# A minibinder against a bacterial DUF4442 protein

The starting design is a 90-residue minibinder of three helices, and modelling finds no settled way for it to sit on its target, a bacterial DUF4442 domain-containing protein. All structures and binding effects described here come from computation, not measurement.

Target sequence: MRKNLKIYNRLASLPFGRQIFSFIVCRIAPYFSTIKPQIQELKPGYAQVTIKKRRKVTNHLNTVHAIAMCNMAELAGGMMTDASVPDKSRWIPVGMTVEYLKKAKTDLTAVASGDNIEWNTEGDKKVPVEVKDTEGNLVFRAEITMNVRLA

Starting binder: QTLNEKKNEAFLAVLYEPDSDDDEELERLLQALEEDTKAKIIKLKEQIAELEEQIENEEDEEELEDLEEDHEFVREELADAQAILKHLQQ

The predicted pose of the binder on its target:
Amino acid sequence: MRKNLKIYNRLASLPFGRQIFSFIVCRIAPYFSTIKPQIQELKPGYAQVTIKKRRKVTNHLNTVHAIAMCNMAELAGGMMTDASVPDKSRWIPVGMTVEYLKKAKTDLTAVASGDNIEWNTEGDKKVPVEVKDTEGNLVFRAEITMNVRLA
Amino acid sequence: QTLNEKKNEAFLAVLYEPDSDDDEELERLLQALEEDTKAKIIKLKEQIAELEEQIENEEDEEELEDLEEDHEFVREELADAQAILKHLQQ
């Protein structure tokens, strides 16, 4: 089991453990703290990250900034990839394509899904991340290219 | 191989030590987070005091509105940090 997934599973069983885990991730990678993310679920092939809409993540039109959505997508995709690759494997993001589909006017949920990804082979994996508003509308979509190297 | 590649690997290699006990690693991480949170609370309280002094001395309505928005943001950060510290100390 991947180290970060082990830590998540142990903390998630505790009161406020998800909030503590999210702070730990932001301590190690401080740029993610700019969106105040909450990692709501983490398992092999799946990650869910939420942010609240607030002034520091909005643009001048009072919608969630495009770059804040990129930030939460990279977090969700990175956490899911790390939870999914074989033990002692390495991975690195090597690209990301994004589509801005609707104005983001609410709190947001990013979901990374790895159901169709073969993690036991080397090479580039296309990691899809979808971001939805509180009404379930798809507001943003990303495809992150993750290069995986096995031990 | 680049510094970015090494940085990204370290980004998600949270507390990896091949021979360490997982309980000891979690305890070390929680202790470090507690210390960092205490330091952040002190810094946030200092920022609030500075913002309150600036608000008291500001006469421009547009600048005053900006200062009040920053004050609200920093107070929210303080409340969040205090809640996390409370949970870490249980």

## 1. Glu25→Tyr

Calculations indicate that Glu25→Tyr strongly favors complex formation. The binder now takes a defined position, with Tyr25, in its second helix, resting against target Lys3. The ring may offer the lysine's hydrocarbon stem a better surface than glutamate does. The swap is carried forward.

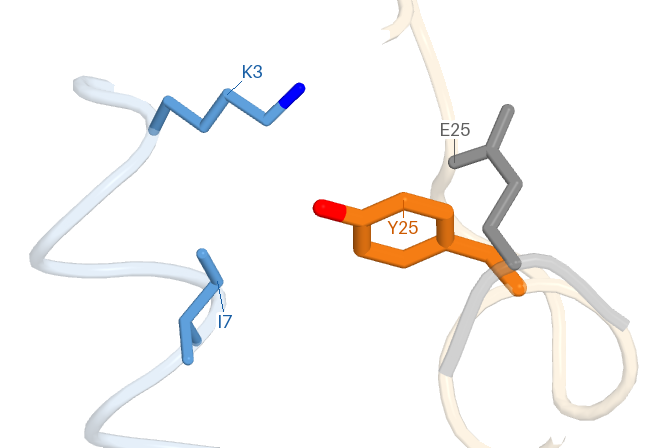
Glu25→Tyr in an overlay near target Lys3 and Ile7, with the old side chain gray, the new one orange and target residues blue. Only one of the repeated predictions is pictured each time, with dashes for its possible hydrogen bonds; the discussion ignores those that don't recur across predictions.

## 2. Leu12→Val

Introduced into the first helix, Leu12→Val gives a predicted affinity that is severely compromised. Leu12 only grazes target Ile28, yet with valine no reliable placement remains. So faint a contact hardly explains the loss; valine's weaker preference for helices may contribute. Leucine stays.

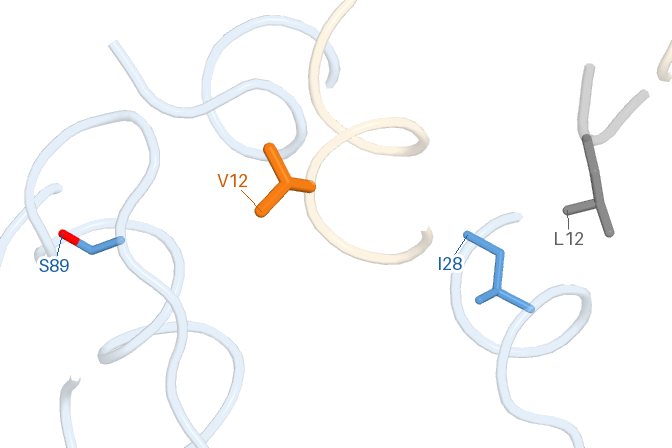
Leu12→Val in an overlay with target Ile28 and Ser89.

## 3. Asp36→His/Lys40→Asp/Glu69→Gln

With Asp36→His/Lys40→Asp/Glu69→Gln, binding is expected to stay about level with the best design so far. In the second helix, Asp36 gives up its salt bridge to target Arg27, which histidine merely brushes. Lys40 lies against that same arginine, like charge beside like, whereas Asp40 makes no lasting contact. In the third helix, Glu69's salt bridge to target Arg55 gives way to a glancing contact with target Lys56.

Binder Asn4 and Thr37 also lose target Arg27 and Phe23, respectively. Relief of repulsion may offset these losses. The candidate is set aside.

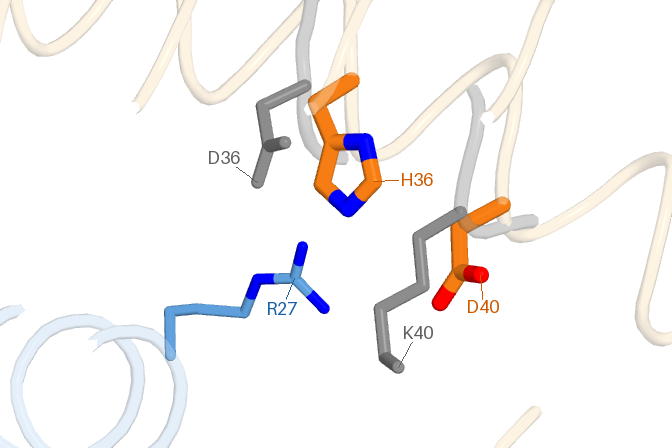
Lys40→Asp and Asp36→His beside target Arg27.

## 4. Ile84→Glu

Ile84→Glu can be called a loser for predicted binding. Ile84, in the third helix, nestles against target Gln19, Ile20 and Phe23. Glutamate keeps only Phe23 of these and pairs with target Arg27. The binder shifts, bringing its Gln90 onto target Phe16 but breaking the links from its Asn4 and Glu76 to target Arg27 and Lys36. A new salt bridge apparently cannot repay putting charge on a largely nonpolar patch, and isoleucine is retained.

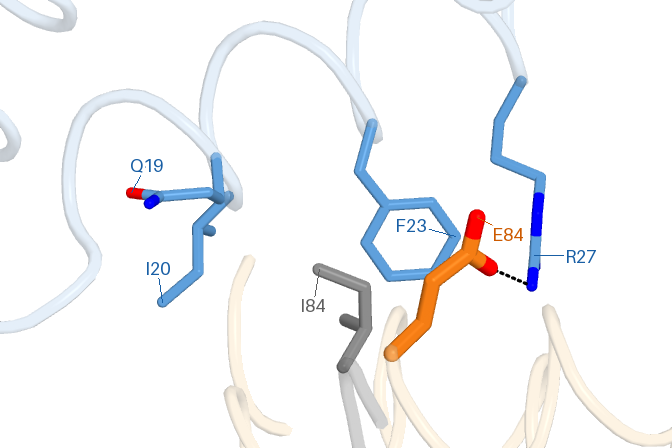
Ile84→Glu with target Gln19, Ile20, Phe23 and Arg27.

## 5. Asn4→Glu/Glu69→Asp/Gln90→Met

By calculation, Asn4→Glu/Glu69→Asp/Gln90→Met favors the complex. At the binder's tip, Met90 settles onto target Phe16, which glutamine only skims. Position 4, in the first helix, loses its hydrogen bond to target Arg27, and the shorter Asp69 loses the salt bridge to target Arg55. Binder Glu72 now pairs with target Lys56, while binder Glu76 releases target Lys36.

Methionine against an aromatic ring is a plausible gain, but no swap is tested alone. All three are carried forward.

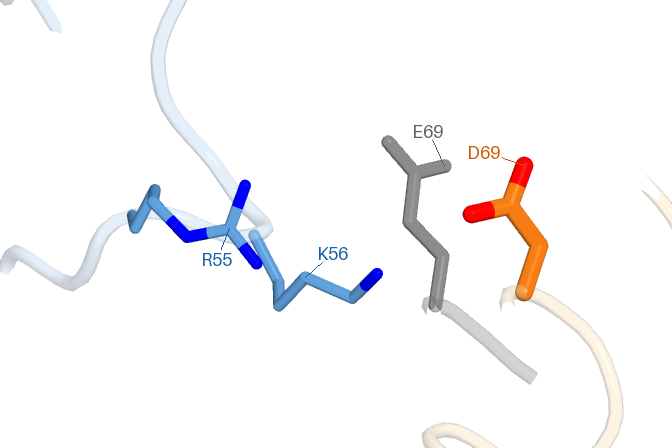
Glu69→Asp with target Arg55 and Lys56.

## 6. Leu26→Phe

Placed in the second helix, Leu26→Phe leaves predicted affinity essentially conserved. Either side chain lies against target Arg10 and Leu11. Other contacts trade off: binder Asp21 reaches target Lys6, for example, while binder Leu30 leaves target Leu11. The ring seems to rearrange the packing without improving it, so leucine stays.

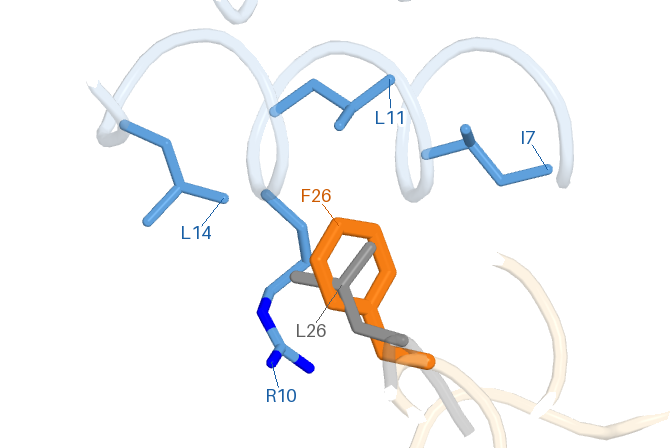
Leu26→Phe among target Ile7, Arg10, Leu11 and Leu14.

## 7. Asp36→Thr

Once Asp36→Thr is made, binding is expected to roughly match the best design so far. The salt bridge to target Arg27 becomes a hydrogen bond, and binder Glu76 regains target Lys36. A neutral polar partner appears adequate for the arginine here. The swap is not adopted.

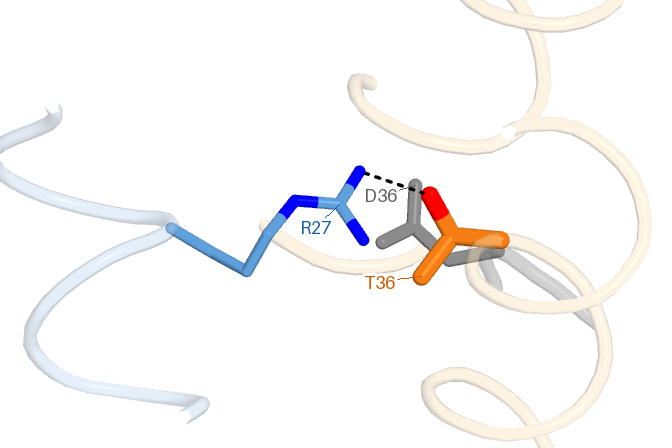
Asp36→Thr beside target Arg27.

## 8. Leu15→Phe/Leu33→Ile/Ile84→Lys

Leu15→Phe/Leu33→Ile/Ile84→Lys counts as a heavy loser for modelled binding. Beforehand, Leu15 in the first helix touches target Ile28 and makes a backbone hydrogen bond to target Lys3. Leu33, in the second helix, covers target Phe23 and Ile24, and Ile84 meets target Gln19 and Phe23. Afterwards the binder has no dependable position. Charge at position 84 is a suspect, given the glutamate result, but the other swaps may share the blame. None is kept.

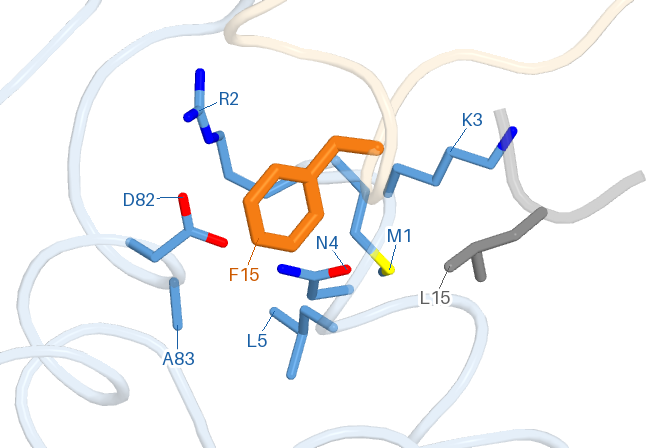
Leu15→Phe in an overlay with target Met1 through Leu5, Asp82 and Ala83.

## 9. Glu17→Ala

Calculations indicate that Glu17→Ala disfavors the complex. This loop position keeps its backbone hydrogen bond to target Lys3, so its direct contacts do not explain the decline. Farther off, binder Glu72 loses target Lys56 as binder Asp69 gains target Arg55. Longer-range attraction between glutamate and this basic surface may matter. Glu17 remains.

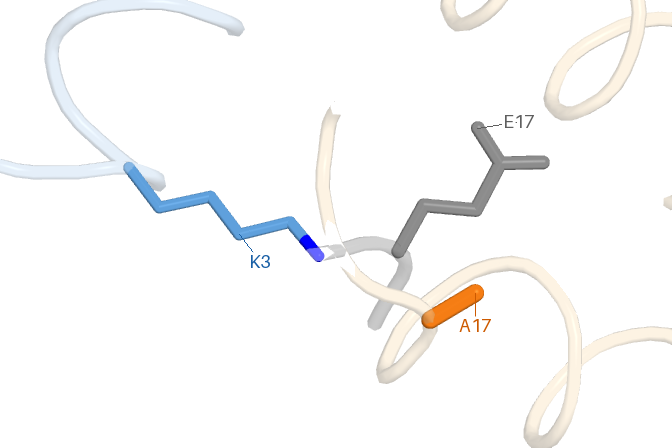
Glu17→Ala beside target Lys3.

## 10. Phe11→Tyr

Introduced into the first helix, Phe11→Tyr sharply compromises predicted affinity. Phe11 rests on target Ile24, whereas the tyrosine candidate cannot be placed with confidence. The only addition is a hydroxyl, suggesting a snug, nonpolar site with no room or partner for it. Phenylalanine stays.

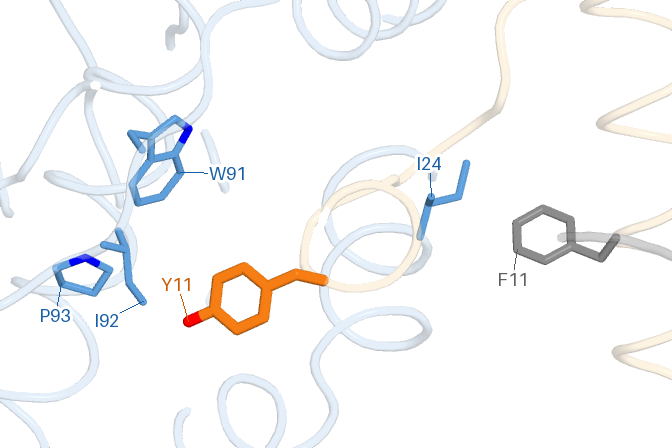
Phe11→Tyr in an overlay with target Ile24, Trp91, Ile92 and Pro93.

## 11. Leu15→Tyr

With Leu15→Tyr, binding is expected to increase over the best design so far. Tyrosine preserves the backbone hydrogen bond to target Lys3 and the contact with target Ile28. It also spreads across target Lys3, Asn4 and Ile7, and hydrogen-bonds to that asparagine. A ring with a polar tip seems well suited to this mixed surface.

Among other adjustments, binder Leu12 closes onto target Ile28, and binder Phe73 replaces Glu72 against target Lys56. The swap is carried forward.

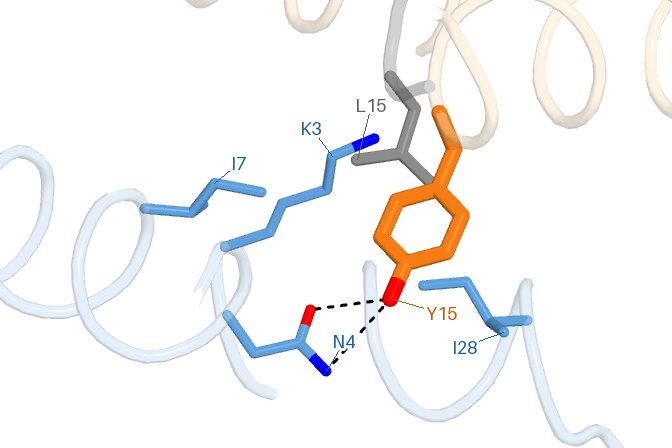
Leu15→Tyr with target Lys3, Asn4, Ile7 and Ile28.

## 12. Leu26→Phe alongside Tyr15

Leu26→Phe, on this new background, can be called neutral for predicted binding. The ring again takes over leucine's contacts with target Arg10 and Leu11, and binder Leu30 again loses the latter. Binder Tyr25 exchanges packing against target Ile7 for a hydrogen bond to target Lys3. Gains and losses appear to cancel, and leucine is retained.

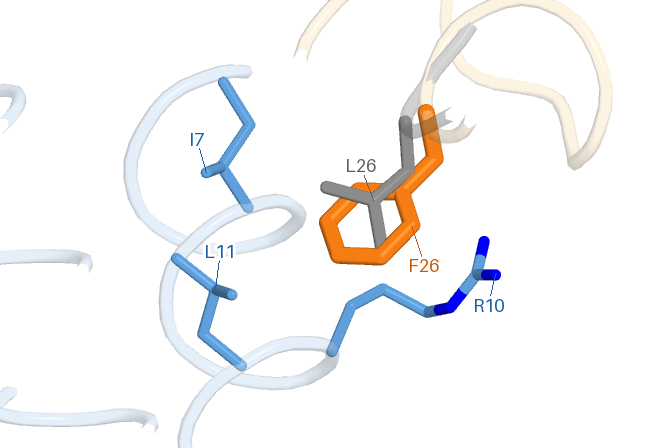
Leu26→Phe with target Ile7, Arg10 and Leu11.

## 13. Tyr15→Glu/Asp36→Trp/Ile84→Trp

By calculation, Tyr15→Glu/Asp36→Trp/Ile84→Trp strongly disfavors the complex. The swaps remove Tyr15's broad footprint, Asp36's salt bridge to target Arg27, and Ile84's fit against target Gln19, Ile20 and Phe23. No credible arrangement survives. Lost aromatic packing and crowding by the tryptophans are both plausible causes, but they cannot be separated. The candidate is dropped.

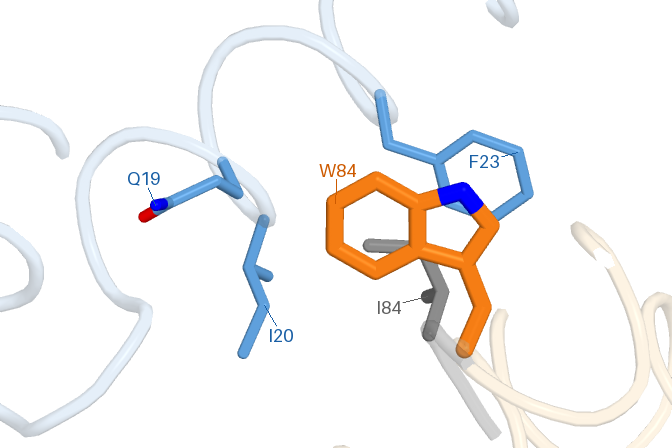
Ile84→Trp with target Gln19, Ile20 and Phe23.

## 14. Lys40→Tyr

Placed in the second helix, Lys40→Tyr gives an improved predicted affinity. Lysine holds a positive charge against target Arg27; tyrosine keeps that contact and also reaches target Phe23. Aspartate, tried earlier with other swaps, likewise removes the repulsion but touches nothing steadily, so the benefit may lie in combining charge relief with packing.

Binder Asn8 gains a hydrogen bond to the backbone of target Arg27, binder Phe73 reaches target Thr34, and binder Glu77 takes over from Glu76 at target Lys36. The swap is kept.

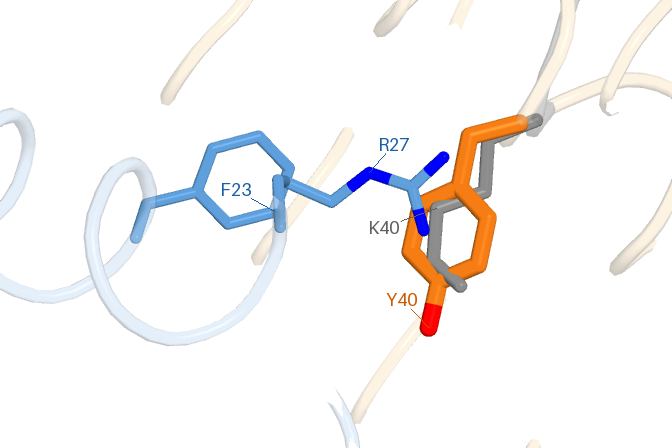
Lys40→Tyr with target Phe23 and Arg27.

## 15. Pro18→Asn/Asp22→Ser/Leu26→Phe

Once Pro18→Asn/Asp22→Ser/Leu26→Phe is made, binding is expected to stay about level with the best design so far. Loop residues Pro18 and Asp22 have no persistent hold on the target, and of their replacements only Ser22 brushes it, at Arg10. Phe26 adds target Leu11 to leucine's contact with target Arg10, but binder Leu30 once more lets Leu11 go, apparently an even exchange. These swaps are not adopted.

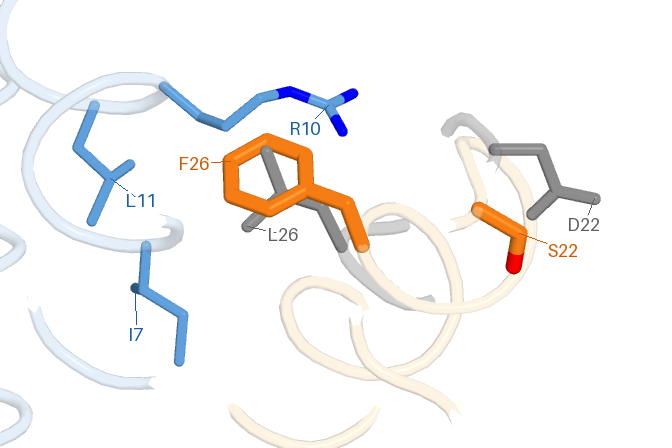
Leu26→Phe and Asp22→Ser with target Ile7, Arg10 and Leu11.

## What the target wants from a binder

The best design overall carries Asn4→Glu/Leu15→Tyr/Glu25→Tyr/Lys40→Tyr/Glu69→Asp/Gln90→Met. It is predicted to bind far better than the start, through a confidently modelled interface.

Final binder: QTLEEKKNEAFLAVYYEPDSDDDEYLERLLQALEEDTKAYIIKLKEQIAELEEQIENEEDEEELEDLEDDHEFVREELADAQAILKHLQM

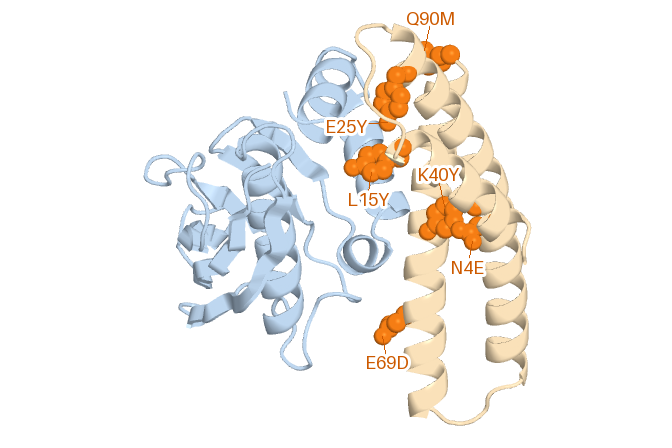
The whole final complex, with the target pale blue, the binder pale orange and side chains that differ from the start as orange spheres.

The predictions favor a nonpolar center drawn from all three binder helices. Binder Phe11, Leu12 and Leu33 cover target Phe23, Ile24 and Ile28, while binder Ile84 lies among target Phe16, Gln19, Ile20 and Phe23. Tyrosine is favored at binder positions 15, 25 and 40, where nonpolar target surface adjoins the target's Lys3, Asn4 or Arg27.

Around this center, acidic side chains answer the target's positive charges. In the final model, binder Glu4 and Asp36 pair with target Arg27, and binder Asp23 with target Arg10. Binder Asp69, Asp70, Glu76, Glu77 and Asp80 engage target Lys36, Arg54, Arg55 and Lys56. Not every pair seems essential, since threonine serves about as well at binder position 36, though Glu17 is preferred to alanine.

The predictions give no reward for enlarging binder Leu26 to phenylalanine. They argue against lysine at position 40, a hydroxyl on Phe11, valine at position 12 and charge at position 84.